The binder covers a surface made of two kinds of terrain: a group of helices carrying both hydrophobic and charged side chains, and a neighbouring spread of loops. This surface belongs to a bacterial gas vesicle protein of the GvpL/GvpF family.

Target sequence: MERDGKYIYCIIGADCECDFGPIGIGGRGDLVSTIGFEGISMVVSDHPLNRFVVDPDGILAHQRVIEAVMKEHESVIPVRFGTVAATPDEIRNLLDRRYGELSELLLRLRNKVEFNVTGRWHDMAAIYKEVERTHPEIKEQRARIESMRDGDGEALKQSLILDTGHQIEAALEVMKEEKFDAVASLFRKTAMASKMNRTTSPDMFMNAAFLIDRGREVEFDGIMEILGQKDADRCDYRYSGPLAIFNFVDLRILPEKWEL

The starting design, an 84-residue minibinder with three helices: MSEEFLEQLAPLLEKMEEFADFLENQDGVGDFEEEVDEAIDKLDEIYDIVESFSDGDIETLEEIEELLEILRAYRIGLEMMKAS

A model of the two together, with the target as the first chain:
Amino acid sequence: MERDGKYIYCIIGADCECDFGPIGIGGRGDLVSTIGFEGISMVVSDHPLNRFVVDPDGILAHQRVIEAVMKEHESVIPVRFGTVAATPDEIRNLLDRRYGELSELLLRLRNKVEFNVTGRWHDMAAIYKEVERTHPEIKEQRARIESMRDGDGEALKQSLILDTGHQIEAALEVMKEEKFDAVASLFRKTAMASKMNRTTSPDMFMNAAFLIDRGREVEFDGIMEILGQKDADRCDYRYSGPLAIFNFVDLRILPEKWEL
Amino acid sequence: MSEEFLEQLAPLLEKMEEFADFLENQDGVGDFEEEVDEAIDKLDEIYDIVESFSDGDIETLEEIEELLEILRAYRIGLEMMKAS
Repeated sequence: MERDGKYIYCIIGADCECDFGPIGIGGRGDLVSTIGFEGISMVVSDHPLNRFVVDPDGILAHQRVIEAVMKEHESVIPVRFGTVAATPDEIRNLLDRRYGELSELLLRLRNKVEFNVTGRWHDMAAIYKEVERTHPEIKEQRARIESMRDGDGEALKQSLILDTGHQIEAALEVMKEEKFDAVASLFRKTAMASKMNRTTSPDMFMNAAFLIDRGREVEFDGIMEILGQKDADRCDYRYSGPLAIFNFVDLRILPEKWEL
Repeated sequence: MSEEFLEQLAPLLEKMEEFADFLENQDGVGDFEEEVDEAIDKLDEIYDIVESFSDGDIETLEEIEELLEILRAYRIGLEMMKAS
């Protein structure tokens, strides 16, 4: 039987015996609690030391614990998914070694949350026509492909379709950057920082994170409402939050460094 | 890092690479829009999982992005040909 270690969710600015309920990752109903050192704590639950196959339930459980902690604590440093410490002493040693860094970060993140915004174009046919209009080489290549409607040269036709797709993708990236810059500028006074993440489809022109003070959420909602009304016939916007500040914190915890 | 996850990931990425190579170097003809959409969805899911780990592998993320570039170019090219 393998011994349990401590699965790590986040760091908080309290050295208390906190209990966040039996919502621990792994589906066993493990208690989510704290391991503290001099005014800061890691939020943890028991978990087997061998790493398991990652699945959506595990990722959701990780996020749900952090959300529960955020309801009770004004400053939360999220830890990335999948970190298990062998013993409570390893956790205390990490907190000790990085105490100054973690304490300063907890202070900076106090009362801050993240919102994610995605934006998508409604009508990609119209977007492709705009690309063709502004890129004569793409227009010429499409005309060439259309002239090849007979069965001969099917492999060449497929190759040209792929080449055209690469050219369109490059043009779309420029259009996405321009649209993102325009939209992001609306949040300049409300957001303390912003970050563009990768987009997952041609119609998604924006996948952005915004760092805001918790007291400015209503202002953020107002900007989103204005943006949605202004672009209602061309774009769809969706947003989620308040979220933990994953996109604005680069804290990595690597098990190898604990033992070596 | 989960050794089970890495063992599952490697053969899946090999299959995706073979499919992307097939699209780039195909001798035959076919409509692979559904298969491409399924591959894109799966690779995006894998990308997000790998990126979520504290010790996520940058080389793996770069490999996935290269595969996605090919697959997305294929879908975009087809979508452009359908637009008037």

Every structure and every change in binding described here is computed, and none is measured at the bench.

The first mutant is Ala83→Ser, in the binder's C-terminal tail. What this swap does to predicted binding is leave it about as it is. Alanine rests against target Ala125 and Tyr128, while the more polar serine keeps only Ala125. The contact between this position and the tyrosine seems dispensable, and the starting design stays.

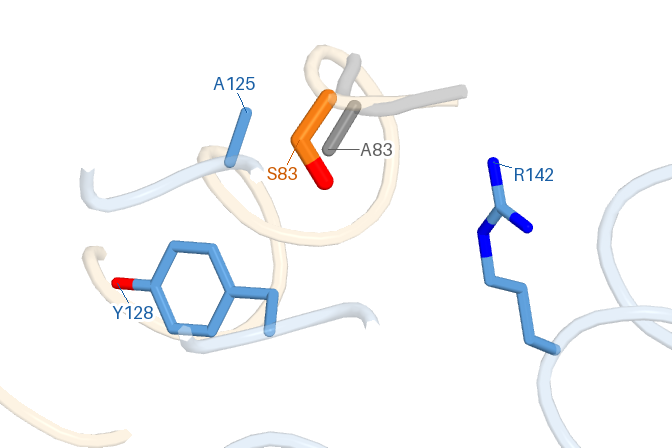
Ala83→Ser near target Ala125, Tyr128 and Arg142, with the old side chain in gray, the new one in orange and target residues in blue. Each close-up shows one of several predicted models, with close polar atoms joined by dashes; some don't hold up in repeat predictions, and the text doesn't count them.

Following Asp48→Glu, in helix 2, the target is expected to be bound about as well as by the starting design. Aspartate forms a salt bridge with target Arg198; glutamate has the same charge on a longer arm and finds no lasting partner. That bridge probably contributes little, as is common for ion pairs open to water. Asp48 stays.

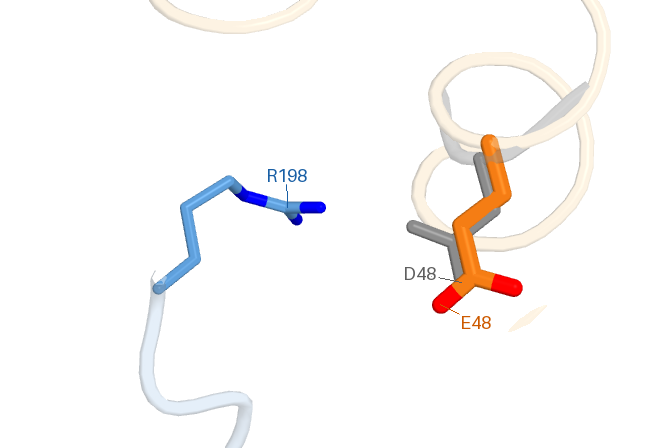
Asp48→Glu beside target Arg198.

With Ser52→Gly, at the end of helix 2, the modelled hold of the binder on the target loosens. Both residues make the same backbone-to-backbone hydrogen bond with target Phe81, so the contacts do not explain the loss. Glycine may make the helix end too flexible. The swap is dropped.

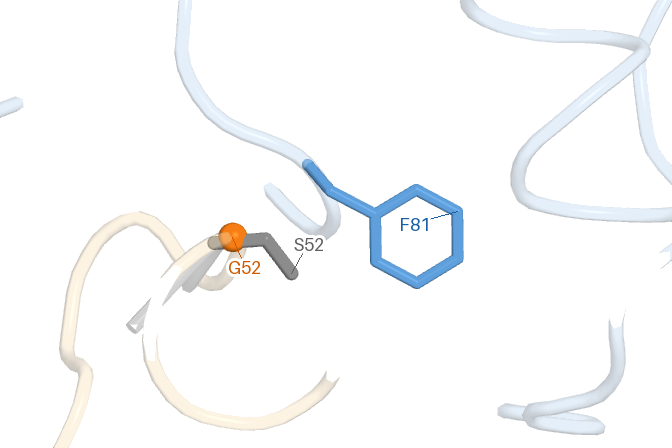
Ser52→Gly beside target Phe81.

Applied to helix 3, Ile76→Tyr is predicted to be detrimental to binding. Isoleucine nestles among target Tyr128, Gly165, Ile168, Glu169 and Pro202. Tyrosine reaches target Leu172 but gives up Tyr128, and its neighbours suffer: binder Leu78 leaves target Ile161, binder Glu79 loses its hydrogen bond to target Tyr128, and binder Ala83 leaves target Ala125. The ring may be too bulky to let this end of the helix settle. Ile76 stays.

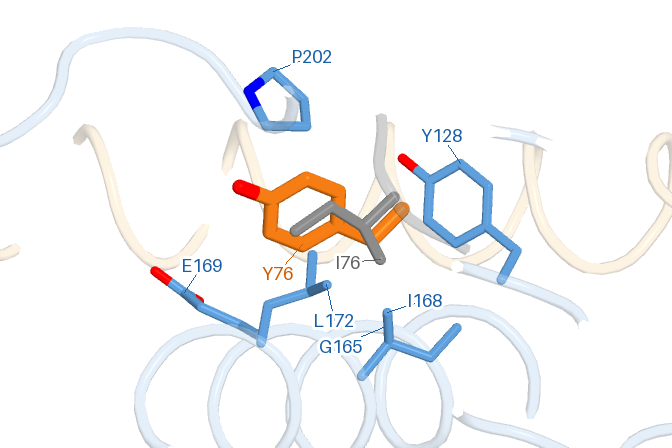
Ile76→Tyr among target Tyr128, Gly165, Ile168, Glu169, Leu172 and Pro202.

Tyr47→Gln, in helix 2, leaves the design a weaker binder in the prediction. Tyrosine lies against target Arg198, and glutamine keeps that contact while adding a hydrogen bond. Nearby, binder Glu51 gains a salt bridge to the same arginine, binder Asp44 loses its own, and binder Ser52 settles against target Phe81. An aromatic face may suit the arginine better than an amide does, though the rearranged bridges could also matter. Tyr47 stays.

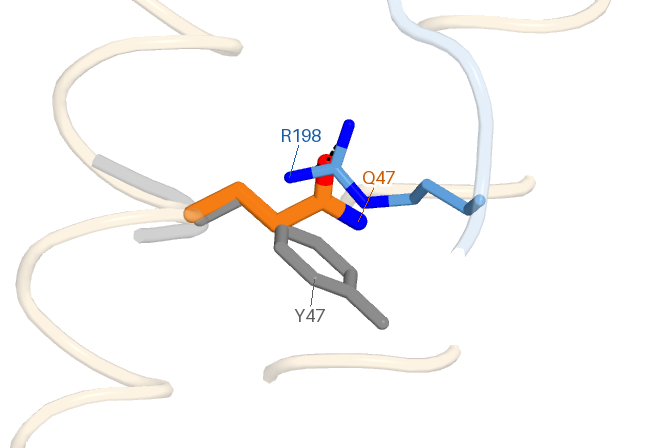
Tyr47→Gln beside target Arg198.

Checked in silico, Gln26→Gly, in the loop after helix 1, looks like an upgrade in predicted binding. Glutamine leans on target Gln158, whereas glycine only grazes it and target Ala155. With the side chain gone, the backbones of binder Phe22 and Leu23 form hydrogen bonds to Gln158, and binder Tyr74 comes against it too. Glycine plausibly provides the room or backbone freedom for this closer fit. This mutant becomes the best design so far, and Gly26 is carried forward.

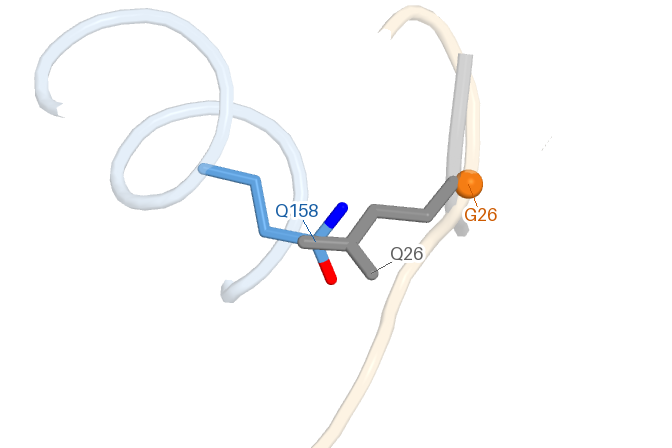
Gln26→Gly beside target Gln158.

What Ser54→Pro does to computed binding is leave it essentially unchanged. In the best design so far, this serine in the loop after helix 2 touches target Arg80. Proline instead meets target Leu254 and makes a backbone hydrogen bond with target Arg252, while binder Phe53 comes away from target Phe81. The trade appears even, and the swap is not kept.

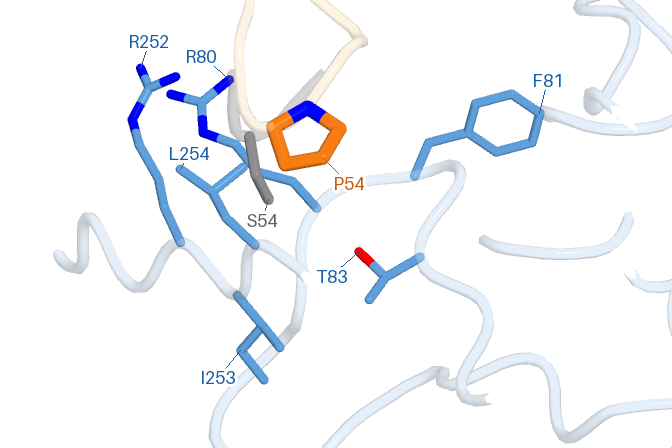
Ser54→Pro near target Arg80, Phe81, Arg252 and Leu254.

Following Asp27→Val + Ile76→Ala + Ala83→Tyr, the target is predicted to be bound about as well as by the best design so far. Binder position 27 only brushes target Ala155 either way. Ala76 keeps target Gly165, Ile168 and Glu169 but no longer reaches Pro202, and Tyr83 repeats alanine's contacts with target Ala125, Tyr128 and Arg142. Binder Met80 gains packing against that arginine, while binder Glu79 loses its hydrogen bond to target Tyr128. A small residue at position 76 seems tolerable, at least in this company. None of the swaps is retained.

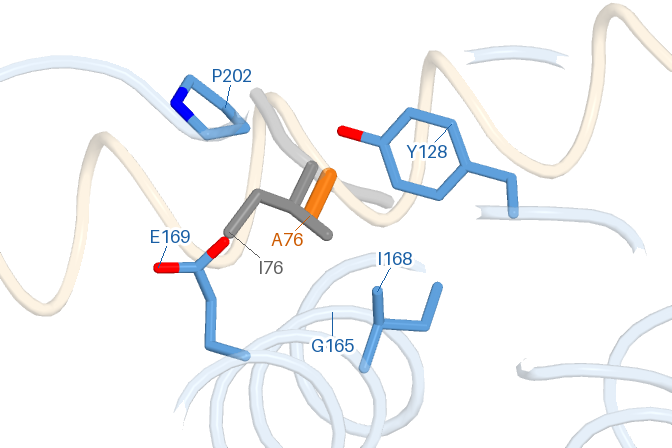
Ile76→Ala among target Tyr128, Gly165, Ile168, Glu169 and Pro202.

With Leu68→Phe + Ile70→Leu + Tyr74→Ile, all in helix 3, the binder's predicted hold loosens sharply. Phe68 and Leu70 turn glancing contacts into fuller ones with target Arg198 and Leu162 respectively. However, Tyr74 spans target Gln158, Ile161 and Leu162, and its replacement scarcely reaches the last of these. Binder Phe22 also loses its hydrogen bond to target Gln158, and binder Leu78 leaves target Ile161. The missing ring is a reasonable suspect, but the swaps are not tested separately. All are discarded.

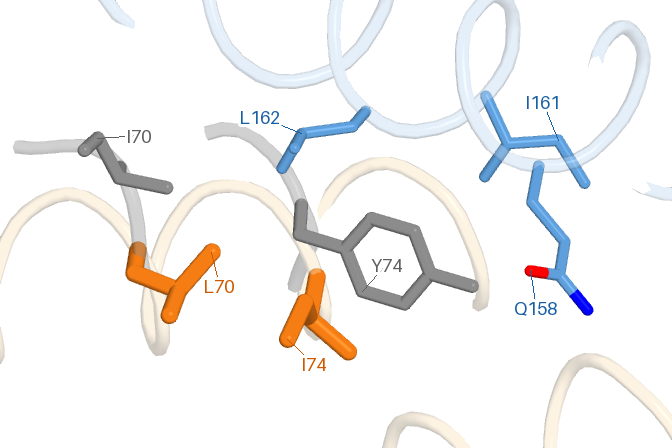
Tyr74→Ile + Ile70→Leu facing target Gln158, Ile161 and Leu162.

Applied to the end of helix 3 and the tail, Gly77→Leu + Leu78→Gly + Ser84→Asp is predicted to be severely detrimental to binding. Leu77 presses on target Ile161, Thr164 and Ile168 where glycine makes little contact, and Gly78 gives up leucine's contact with Ile161. Asp84, replacing a barely engaged serine, forms a salt bridge with target Arg142 but sits near the like charges of target Glu132 and Glu146. Binder Phe22, Leu23 and Tyr74 all lose their contacts with target Gln158. Bulk at position 77 may wedge the helices apart, though a less stable helix or charge repulsion could also be responsible. The mutant is dropped.

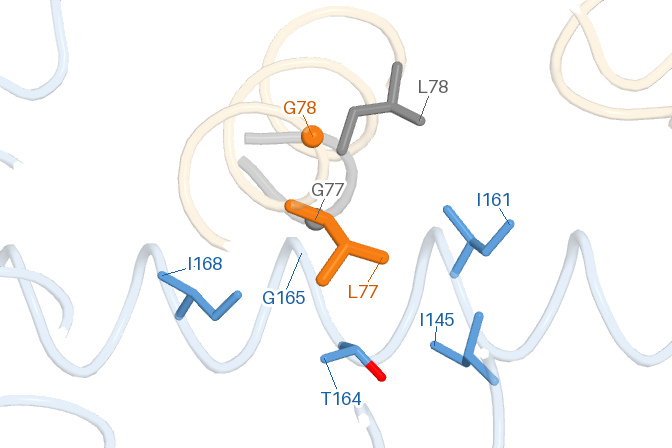
Gly77→Leu + Leu78→Gly near target Ile145, Ile161, Thr164, Gly165 and Ile168.

Asp44→Asn + Glu69→Phe + Met80→Tyr leaves the design a stronger binder, as modelled. In helix 2, Asn44 exchanges the salt bridge with target Arg198 for hydrogen bonds to that residue and to the backbone of target Thr200. In helix 3, Phe69 lies against target His166, which glutamate only skims, and removes a negative charge from near target Glu169. Tyr80 keeps methionine's contacts with target Tyr128, Glu132 and Ile168, extends its packing to Ile138, Arg142 and Thr164, and hydrogen-bonds to Glu132. A ring with a polar tip seems well matched to that mixed pocket, but any of the swaps could carry the gain. Together they go forward as the best design so far.

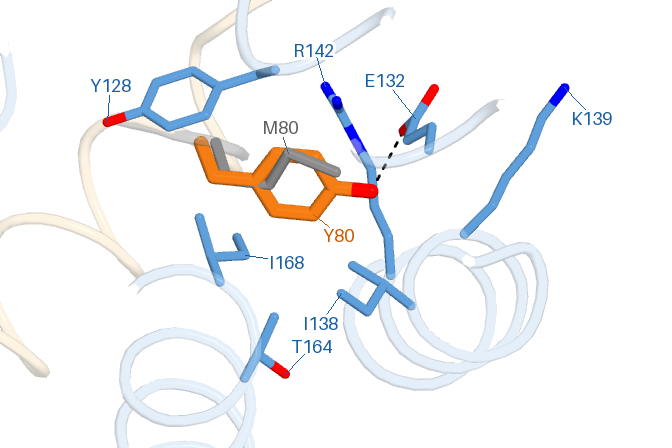
Met80→Tyr among target Tyr128, Glu132, Ile138, Arg142, Thr164 and Ile168.

Checked in silico, Ser54→Ala looks like a wash. The backbone hydrogen bond with target Arg252 survives, and alanine adds some packing against that residue. As with proline, the serine hydroxyl appears unnecessary, but nothing is gained and Ser54 stays.

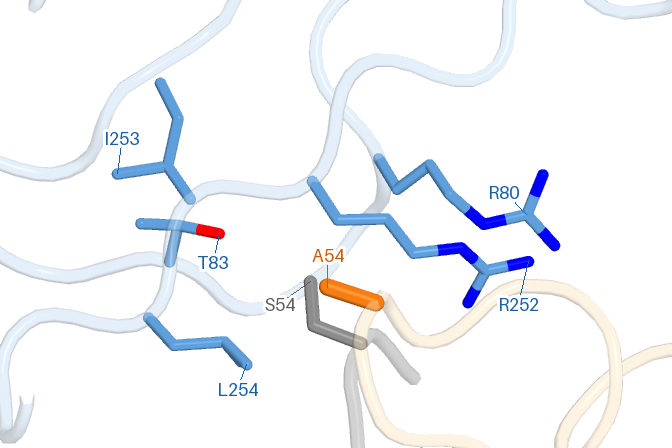
Ser54→Ala near target Arg80, Thr83, Arg252 and Leu254.

What Gly28→Asn, in the loop after helix 1, does to expected binding is leave it much the same. Glycine grazes target Glu154, while asparagine rests on target Gln158 and hydrogen-bonds to it. Binder Arg72 gains packing against target Glu169, but binder Tyr74 slips off target Leu162. Gains and losses may cancel, and Gly28 stays.

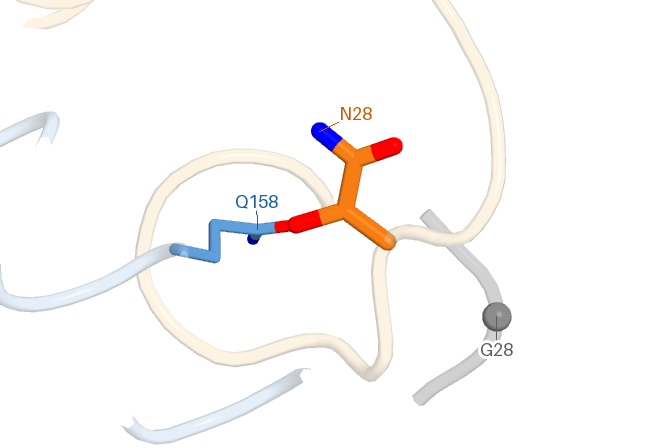
Gly28→Asn beside target Gln158, with the old binder laid onto the new pose.

Following Arg75→Ile + Tyr80→Arg + Met81→Glu, in helix 3, the target is predicted to be bound far worse than by the best design so far. The mutant cannot be placed reliably on the target, so its new contacts are unknown. Before the swaps, binder Arg75 has no stable partner on the target, Tyr80 fills its pocket, and Met81 lies on target Arg142, Ile145 and Glu146. Putting charges at these packed positions is a likely cause, although no swap is isolated. The mutant is discarded.

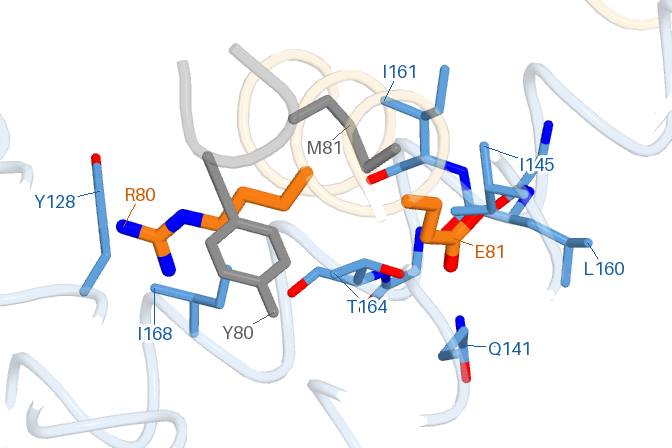
Tyr80→Arg + Met81→Glu laid onto the earlier design's pose, near target Tyr128, Ile145, Ile161, Thr164 and Ile168.

With Asp27→Thr + Phe69→Arg + Gly77→Glu, the computed hold on the target loosens greatly. Thr27 loses aspartate's faint contacts with target Glu154 and Ala155, while Arg69 still lies on target His166. Glu77 pushes against target Ile161 and forms a salt bridge with target Arg142, and the binder shifts position. Binder Glu24 leaves target Leu162, binder Ala73 leaves target His166, and binder Asn44 loses its backbone hydrogen bond with target Arg198. Crowding at position 77 would fit both this mutant and the one with leucine there, though each carries other swaps. Nothing is kept.

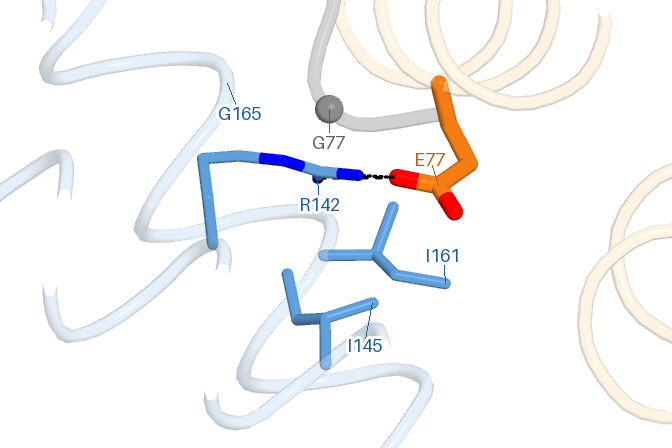
Gly77→Glu near target Arg142, Ile145, Ile161 and Gly165.

The best design overall carries Gln26→Gly + Asp44→Asn + Glu69→Phe + Met80→Tyr. It is predicted to bind far better than the start, and its interface is modelled with confidence.

Final sequence: MSEEFLEQLAPLLEKMEEFADFLENGDGVGDFEEEVDEAIDKLNEIYDIVESFSDGDIETLEEIEELLFILRAYRIGLEYMKAS

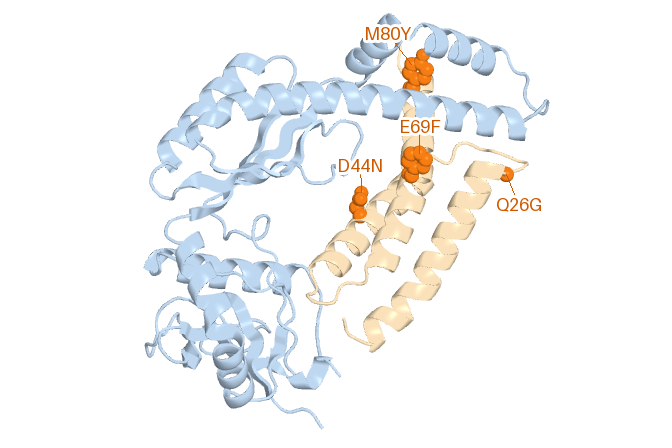
The whole final complex, with the target in pale blue, the binder in pale orange and the side chains that differ from the start as orange spheres.

The predictions favor a binder whose helix 3 lies close along the target's helices. That means isoleucine at binder position 76, or possibly alanine, with glycine at 77 and methionine at 81. They also favor aromatic side chains at 69 against target His166, at 74 across target Gln158, Ile161 and Leu162, and at 80 in the pocket by target Tyr128 and Glu132. Apart from the preference for isoleucine over tyrosine at 76, these readings rest on combined swaps.

Outside that helix, the predictions favor glycine at binder position 26, which appears to let the end of helix 1 reach target Gln158. Target Arg198 is best served by tyrosine at binder position 47, with asparagine at 44 a plausible partner. Binder positions 28, 48, 54 and 83 tolerate the swaps tried. The changes to avoid are glycine at 52, glutamine at 47, a large ring at 76 and, less certainly, bulk at 77, loss of the ring at 74, and charges at 80 and 81. A new salt bridge or hydrogen bond is no assurance of better predicted binding when the surrounding fit is disturbed.